# Nanobody substitutions against a DUF1905 protein

The target is a DUF1905 domain-containing protein from Actinomycetota, possibly a single domain of it.

Target sequence: MVTKFKGVMIEWRGPSPFYFVPIPEGPSKKIKAMAAQLSYGWGVIPVLGKIGKTDFSTALIPKDGLYYLPIKNAVRFAEKLEVGSEVSVSISVGS

Starting nanobody, numbered sequentially along the chain: QVQLQESGGGLVQPGGSLRLSCAASGSISPINWMGWYRQTPGNQRELVATIDSDGTARYADSLKGRFTISRENAENTVYLQMNSLKPEDTAIYYCKYFRLDTDADQYEYWGQGTQVTVSS

Predicted structure:
Amino acid sequence: MVTKFKGVMIEWRGPSPFYFVPIPEGPSKKIKAMAAQLSYGWGVIPVLGKIGKTDFSTALIPKDGLYYLPIKNAVRFAEKLEVGSEVSVSISVGS
Amino acid sequence: QVQLQESGGGLVQPGGSLRLSCAASGSISPINWMGWYRQTPGNQRELVATIDSDGTARYADSLKGRFTISRENAENTVYLQMNSLKPEDTAIYYCKYFRLDTDADQYEYWGQGTQVTVSS
Repeated sequence: MVTKFKGVMIEWRGPSPFYFVPIPEGPSKKIKAMAAQLSYGWGVIPVLGKIGKTDFSTALIPKDGLYYLPIKNAVRFAEKLEVGSEVSVSISVGS
Repeated sequence: QVQLQESGGGLVQPGGSLRLSCAASGSISPINWMGWYRQTPGNQRELVATIDSDGTARYADSLKGRFTISRENAENTVYLQMNSLKPEDTAIYYCKYFRLDTDADQYEYWGQGTQVTVSS
């Protein structure tokens, strides 16, 4: 299944900063329904993603009733992403 | 890089209670999930419960109401309170630690397992 969405990149603070794009409620509910049919051990969902020209692999993290997409530094630098900017994302779930 | 030390398993009669604990040490991340899985012979490990670093817990549907997961953030320790134990809860219980590093790379670690036996 391929899902496209827009989200705002955020910084999550700890000892070192982490970057995420929260997935909107609609797409998150769709992904959750798919996850219930997949035998993953603890709810993290492997995905292939694309932002701009950059392909990447990662896993969606369940958080705050949504799924959050972690943004790797290589993706952030290649696409010049900044915290607070809207990001268009395409992900493949169930591959 | 992460070591997990589990304790609290053992033999208990039906209707009894046990509390499992698991302490994580090493390359600890502020973005982590800790949890418990269990496994019977010939079967895959099944989720029991997880808790994220913010304290949000998730449980397997079949276990609702009997098990409670909690954590002590200062010590990176997760607990599983198991009440009203049944013979079907007999299994090896594994602690799991999942983390992201600052480059969003993902790491999973498993404990060695602790046996829980519910029998008279």

All structures and changes in binding described here are computed predictions, not measurements.

## CDR3 beside Phe18 and Lys72

Can you tell me if Thr102Pro, in the binder's CDR3, compromises predicted binding?

Result: No, predicted binding is about the same. Proline rests against target Ser16 and Phe18 just as threonine does, which suggests that the hydroxyl is dispensable. The starting design stays.

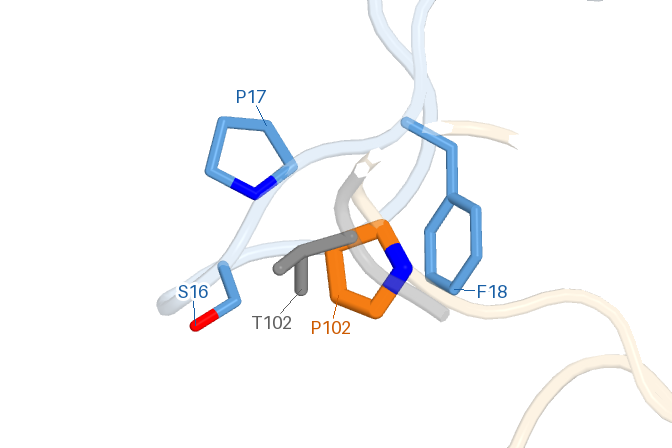
Thr102Pro beside target Ser16, Pro17 and Phe18, with the old side chain gray, the new one orange and target residues blue. In every panel, a dashed line is a polar contact in that particular model; only those that persist from model to model count as bonds in the text.

Would I regret ordering Phe98Arg, Thr102Asn and Asp105Glu together in CDR3?

Result: No, predicted binding improves. Arg98 keeps contact with target Trp42 and Val44 but gives up Ile61. Asn102 trades the Ser16 contact for a hydrogen bond to the Pro17 backbone, staying against Phe18. The longer Glu105 retains the salt bridge to Lys72 and also lies along that residue. Any of these could help, and all three enter the best design so far.

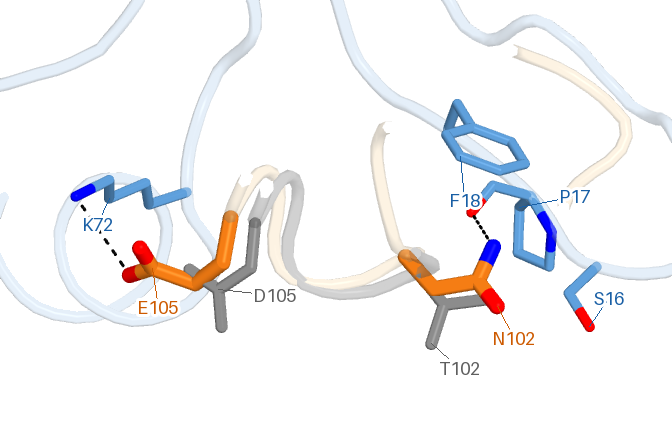
Thr102Asn and Asp105Glu with target Ser16, Pro17, Phe18 and Lys72.

## The aromatic surfaces

I'm considering Ile31Ala in CDR1, Arg58Tyr in CDR2 and Leu100Ile in CDR3. Is this candidate predicted to bind better or worse than the best design so far?

Result: Far worse, with no reliable binding mode. Binder Ile31 normally covers target Trp12, Phe18 and Phe20, while Leu100 meets Phe18, Phe20 and Pro70, and Arg58 lies against Trp42. Shrinking one aliphatic side chain and reshaping the other plausibly spoils the fit to the aromatic cluster, though the tyrosine may contribute. None is kept.

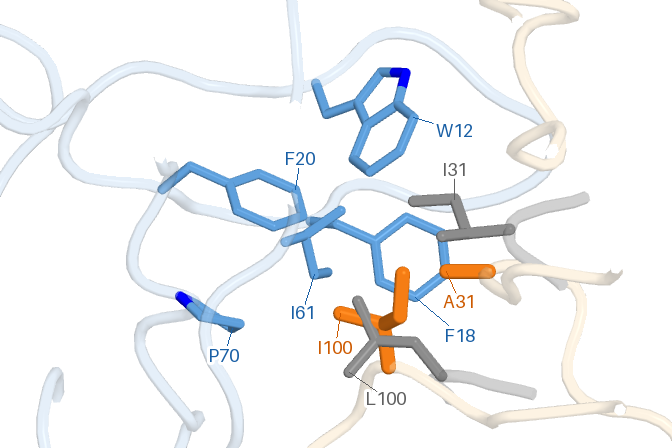
Leu100Ile and Ile31Ala with target Trp12, Phe18, Phe20, Ile61 and Pro70.

Do Trp33Phe in CDR1 and Arg98Ala and Asp103Arg in CDR3 strengthen or weaken the modelled complex?

Result: They weaken it greatly, leaving its arrangement uncertain. Binder Trp33 and Arg98 both contact target Trp42 and Val44, with Trp33 also reaching Ile61, so smaller residues probably leave this hydrophobic patch underfilled. Arginine at 103 reverses the charge of a residue that hydrogen-bonds to the Asn73 backbone. The candidate is dropped.

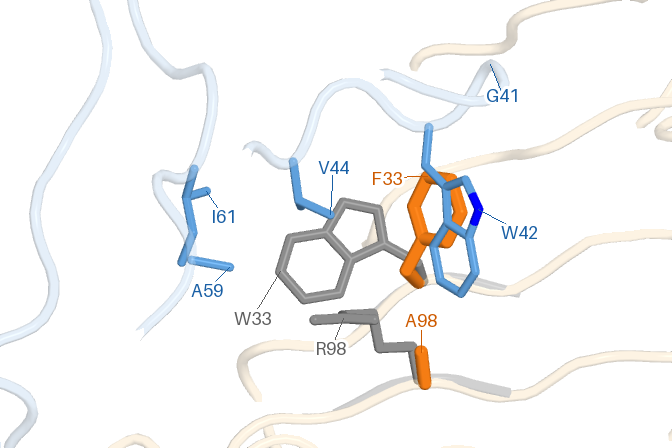
Trp33Phe and Arg98Ala, laid onto the earlier design's pose, with target Gly41, Trp42, Val44, Ala59 and Ile61.

## The CDR3 flank near Ala59 and Trp42

Does Gln106Ile, in CDR3, compromise predicted binding?

Result: No, predicted binding is essentially intact. Glutamine's hydrogen bond to the target's Ala59 backbone gives way to nonpolar contact with that residue. Binder Ala104 also gains backbone hydrogen bonds to Thr58 and Lys72, and Asn102 reaches Ser16. The exchanges seem to balance, and Gln106 stays.

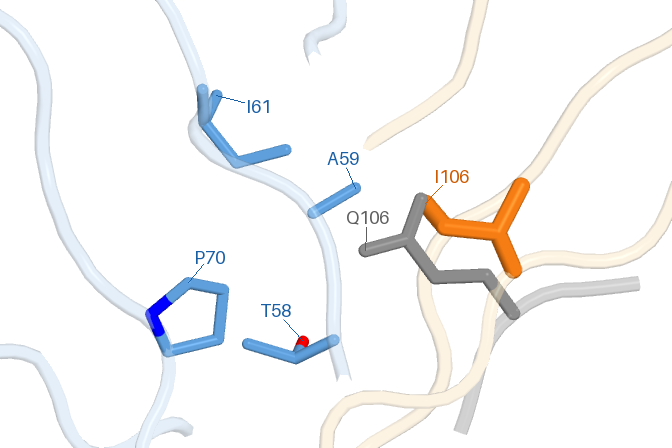
Gln106Ile with target Thr58, Ala59, Ile61 and Pro70.

Is Gln106Val, at the same position, something I'd regret ordering?

Result: Probably, as predicted binding gets worse. Valine also loses the hydrogen bond, but only grazes target Ala59. Binder Ala104 gains the same backbone bonds as with isoleucine, and Asp103 adds a hydrogen bond to Asn73. Valine may simply be too short to supply isoleucine's compensating contact, and this candidate is set aside.

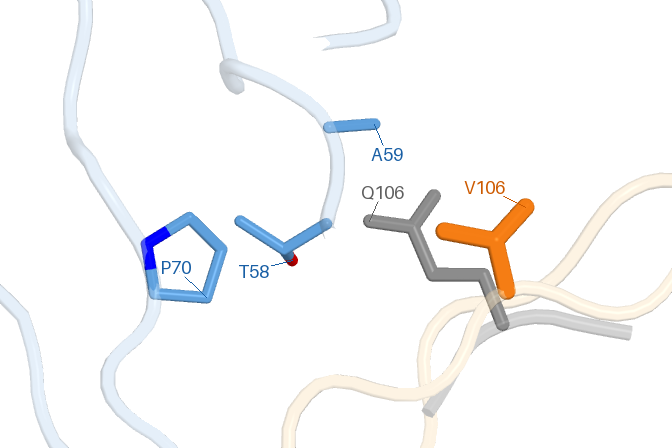
Gln106Val with target Thr58, Ala59 and Pro70.

Suppose I combine Thr56Val in CDR2 with Gln106Val and Glu108Gly in CDR3. Is predicted binding better or worse than for the best design so far?

Result: Better. Binder position 56 has no stable target contact before or after, Val106 again just brushes Ala59, and Gly108 loses glutamate's contact with Trp42. Ala104 gains backbone hydrogen bonds to Thr58 and Lys72, plus contact with Ile71.

Because Gln106Val alone is unfavorable, the gain presumably depends on one or both of its companions. Glycine might let the loop settle differently, but the contacts offer no clear explanation. All three are carried forward.

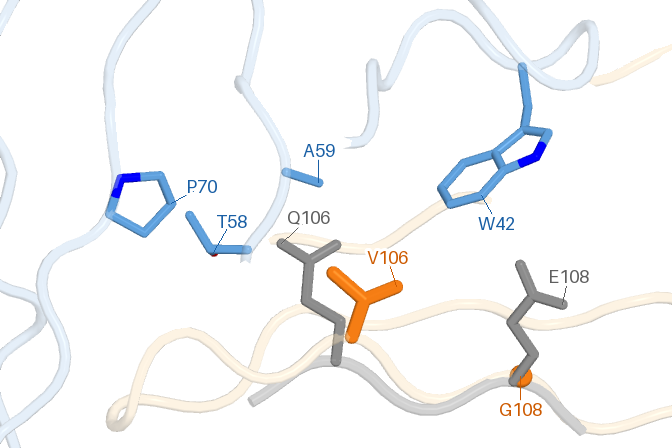
Gln106Val and Glu108Gly with target Trp42, Thr58, Ala59 and Pro70.

Do the CDR3 substitutions Arg98Phe, Asn102Thr and Gly108Asp strengthen or weaken the predicted complex?

Result: They weaken it. Phe98 contacts target Val44 and Ile61 in place of Trp42, Thr102 touches Ser16 as well as Phe18, and Asp108, like glycine, makes no lasting contact. Binder Val106 moves against Ala59, but Trp33 loses Trp42, Arg58 loses Gly43 and Leu100 loses Ile61. A looser hold around Trp42 is a plausible cause, though no single substitution can be blamed. None is retained.

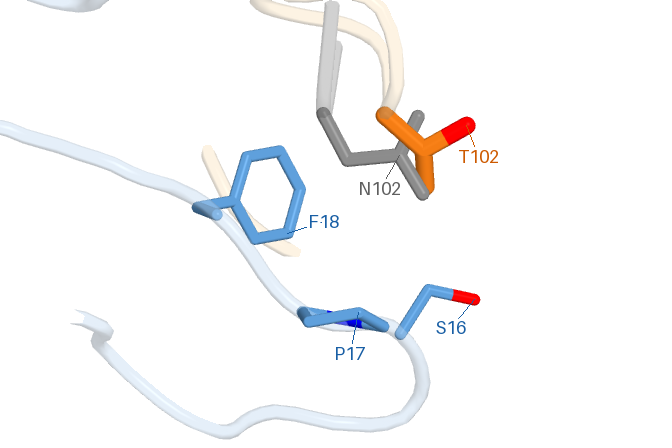
Asn102Thr with target Ser16, Pro17 and Phe18.

## From Phe18 to Asn73

Can you tell me if Ser29Phe in CDR1, with Asp101Tyr and Asp103Ser in CDR3, compromises predicted binding?

Result: Yes, severely, and no dependable complex emerges. Binder Ser29 and Asp101 only skim target Phe18, and there may be no room for rings in their place. Asp103 lies against Lys72 and Asn73 and hydrogen-bonds to Asn73, including its backbone, an arrangement that the shorter, neutral serine may not sustain. The best design so far stands.

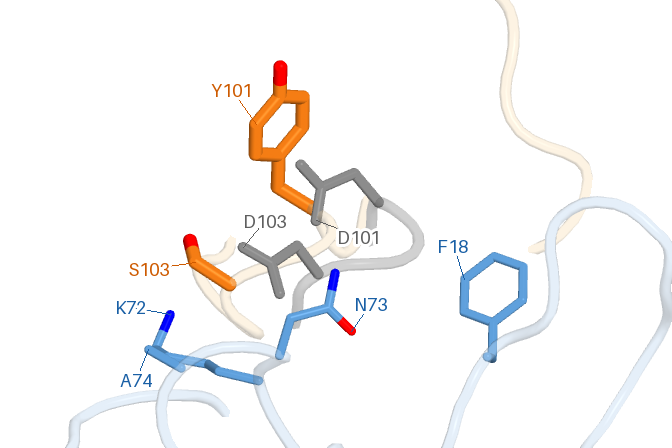
Asp103Ser and Asp101Tyr, laid onto the earlier design's pose, with target Phe18, Lys72, Asn73 and Ala74.

Would I regret ordering Thr50Val in CDR2 together with Leu100Gln and Val106Ile in CDR3?

Result: Probably, since predicted binding falls sharply and the binder has no clear placement. Leu100 sits among target Phe18, Phe20, Ile61 and Pro70, a nonpolar setting that should suit glutamine's amide poorly. That makes it the leading suspect, as isoleucine at 106 is tolerated in an earlier background. However, Thr50Val also removes a hydroxyl beside Trp42. All three are discarded.

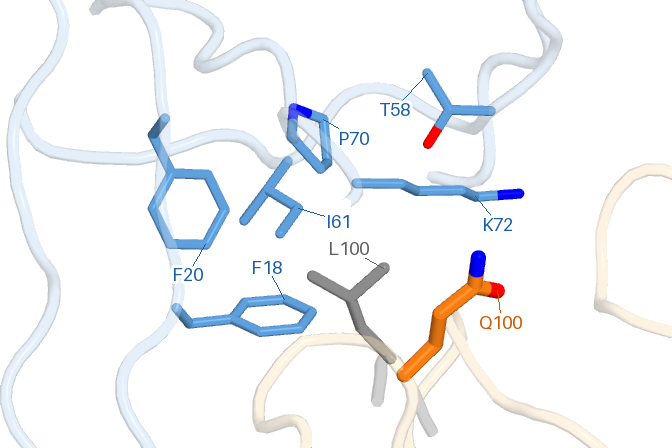
Leu100Gln with target Phe18, Phe20, Thr58, Ile61, Pro70 and Lys72.

I'm deciding whether to order Asn102Asp in CDR3. Is it expected to bind better or worse than the best design so far?

Result: Far worse, with no trustworthy docked structure. Asn102 rests against target Phe18 in the best design so far. Aspartate has nearly the same shape, but adds negative charge beside that ring and between binder Asp101 and Asp103. Since neutral threonine and proline both allow a complex, charge is a likelier problem than the loss of a hydrogen-bond donor. Asn102 stays.

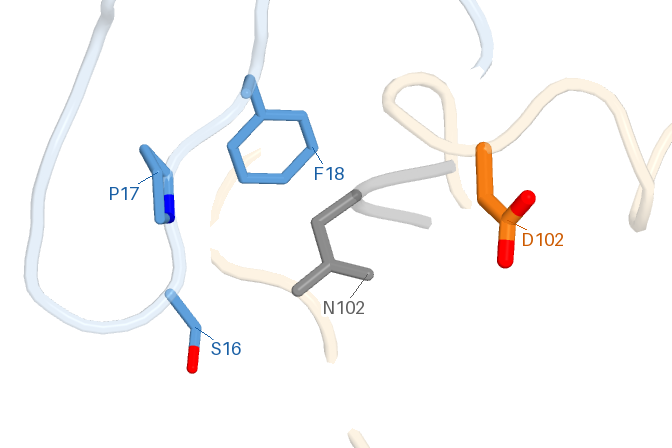
Asn102Asp, laid onto the earlier design's pose, with target Ser16, Pro17 and Phe18.

Do Leu100Gln, Ala104Pro and Glu105Arg, all in CDR3, strengthen or weaken the modelled complex?

Result: They weaken it drastically, and its geometry becomes unreliable. Glutamine again brings polarity to leucine's hydrophobic site. Binder Ala104 nestles against target Pro70, Ile71 and Lys72 and makes backbone hydrogen bonds to Thr58 and Lys72, whereas proline lacks a backbone NH and restricts the loop. Arg105 replaces the salt-bridge partner of Lys72 with a like charge. Any of these could account for the loss, and none is adopted.

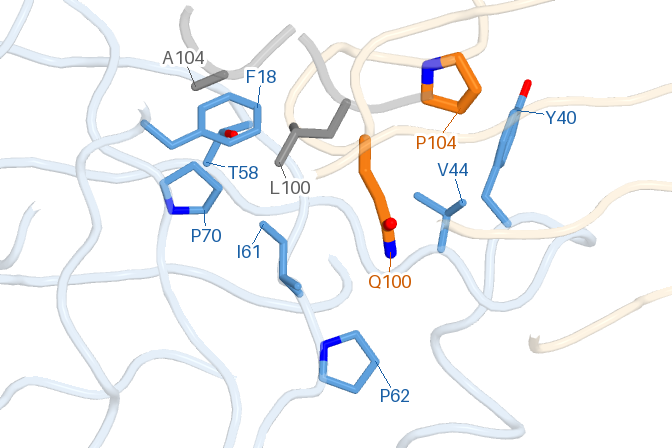
Leu100Gln and Ala104Pro with target Phe18, Tyr40, Val44, Thr58, Ile61, Pro62 and Pro70.

Does Ile31Arg in CDR1, with Asn102Gly and Asp103Leu in CDR3, compromise predicted binding?

Result: Yes, heavily, with no convincing fit to the target. Arginine brings a charge to the site where isoleucine meets target Trp12, Phe18 and Phe20. Glycine removes the side chain beside Phe18, and leucine's side chain cannot reproduce aspartate's hydrogen bonding to Asn73. Their separate effects are unknown, and the candidate is dropped.

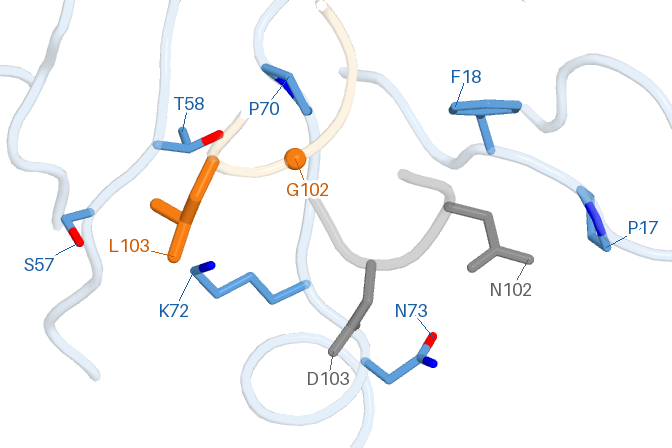
Asp103Leu and Asn102Gly, laid onto the earlier design's pose, with target Pro17, Phe18, Ser57, Thr58, Pro70, Lys72 and Asn73.

## Around Trp42 and Phe18

Is Gly35Ser, in CDR1, something I'd regret ordering?

Result: No, it improves predicted binding. Glycine makes no persistent target contact, while serine lightly touches Trp42. Elsewhere, binder Leu100 loses Ile61, Ala104 loses Ile71 and its hydrogen bond to Thr58, and Asp54 approaches the like-charged target Asp64. These contacts do not explain the gain, although serine might fill a small gap or steady the backbone beside Trp33. Ser35 joins the best design so far.

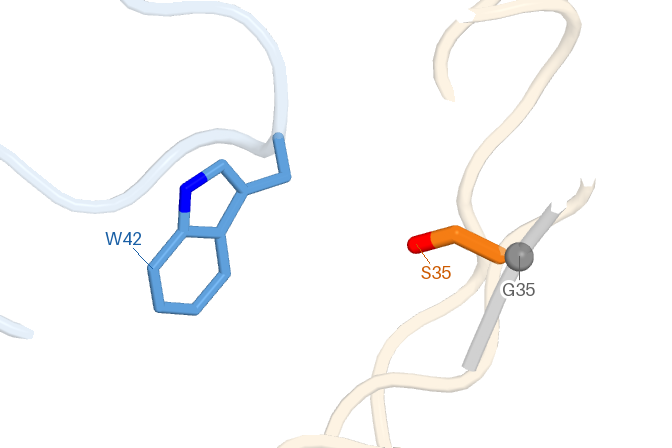
Gly35Ser beside target Trp42.

I'm weighing Ser29Ala in CDR1 with Arg98Lys and Leu100Val in CDR3. Is predicted binding better or worse than for the best design so far?

Result: Much worse, and the binder's position is unresolved. Lysine keeps the charge at 98 but lacks the flat guanidinium group that can lie against a ring such as target Trp42. Valine may fall short of Phe18, Phe20 and Pro70, which leucine reaches. Ser29 has only a glancing contact with Phe18, though its hydroxyl could support the loop. None is kept.

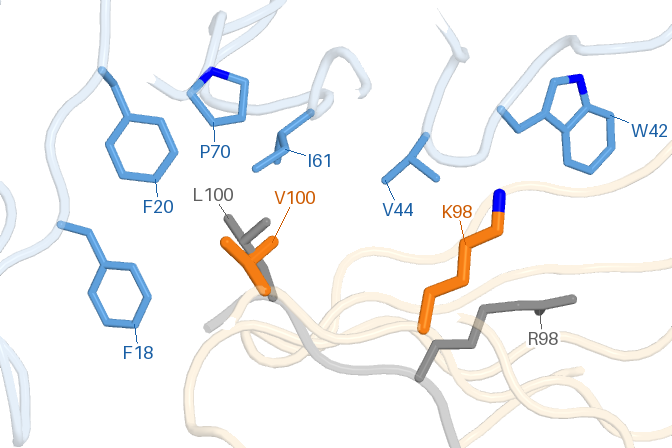
Leu100Val and Arg98Lys with target Phe18, Phe20, Trp42, Val44, Ile61 and Pro70.

Do Arg58Phe in CDR2 and Asp101Glu and Ala104Glu in CDR3 strengthen or weaken the predicted complex?

Result: They weaken it greatly, leaving no credible binding mode. Phenylalanine replaces a flexible, charged residue beside target Gly43, and Glu101 lengthens a side chain at the edge of Phe18. Binder Ala104 fits against Pro70 and Lys72 while hydrogen-bonding to Lys72 through its backbone, so glutamate might crowd that site despite its complementary charge. The candidate is set aside.

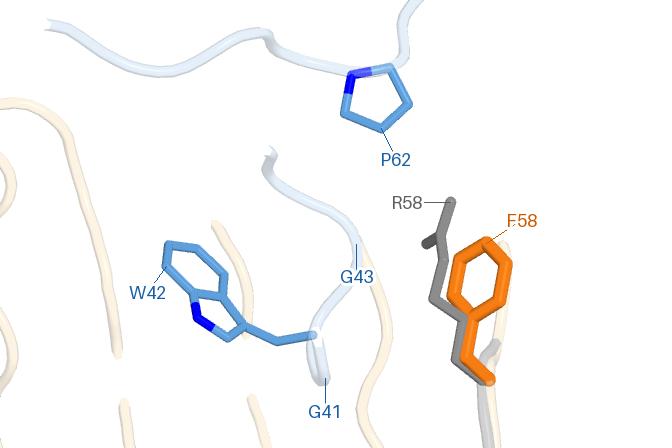
Arg58Phe, laid onto the earlier design's pose, with target Gly41, Trp42, Gly43 and Pro62.

## The whole interface

The best design overall carries Gly35Ser, Thr56Val, Phe98Arg, Thr102Asn, Asp105Glu, Gln106Val and Glu108Gly. It is predicted to bind far better than the starting nanobody, with moderate confidence in the modelled interface.

Final sequence: QVQLQESGGGLVQPGGSLRLSCAASGSISPINWMSWYRQTPGNQRELVATIDSDGVARYADSLKGRFTISRENAENTVYLQMNSLKPEDTAIYYCKYRRLDNDAEVYGYWGQGTQVTVSS

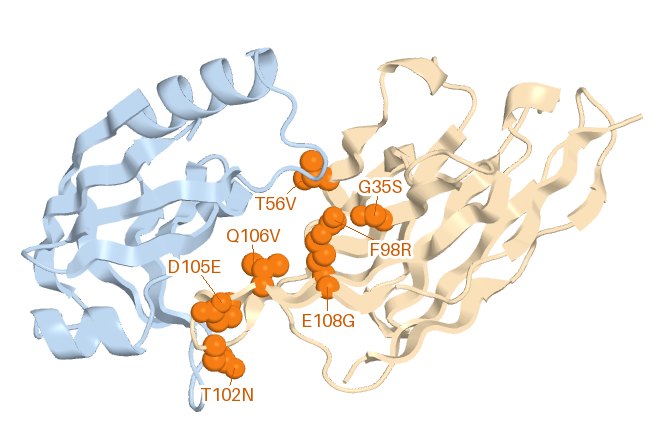
The whole final complex, with the target pale blue, the binder pale orange and side chains that differ from the start as orange spheres.

The predictions favor covering two aromatic surfaces. On the first, binder Pro30 and Ile31 meet target Trp12 and Phe18, while Ile31 and Leu100 reach Phe20. Every candidate that changes Ile31 or Leu100 fares far worse, though always with other substitutions present. On the second, target Trp42 is surrounded by the large ring of Trp33, the long Arg98, and the smaller Thr50 and Val106. Serine is preferred to glycine at nearby position 35.

Around these surfaces, the predictions favor a neutral residue at binder position 102, where asparagine ends up hydrogen-bonding to the backbone of target Ser16 and Pro17. They also favor Asp103 for bonding to Asn73, a small Ala104 with its backbone available to Lys72, and an acidic residue at 105 to pair with that lysine. Val106 is favored only in company with Val56 and Gly108.

The clearest thing to avoid is aspartate at 102. Combined substitutions also argue, less directly, against shrinking or adding polarity to the hydrophobic anchors, placing rings at 29, 58 or 101, and disturbing positions 103 to 105 with bulk, proline or reversed charge.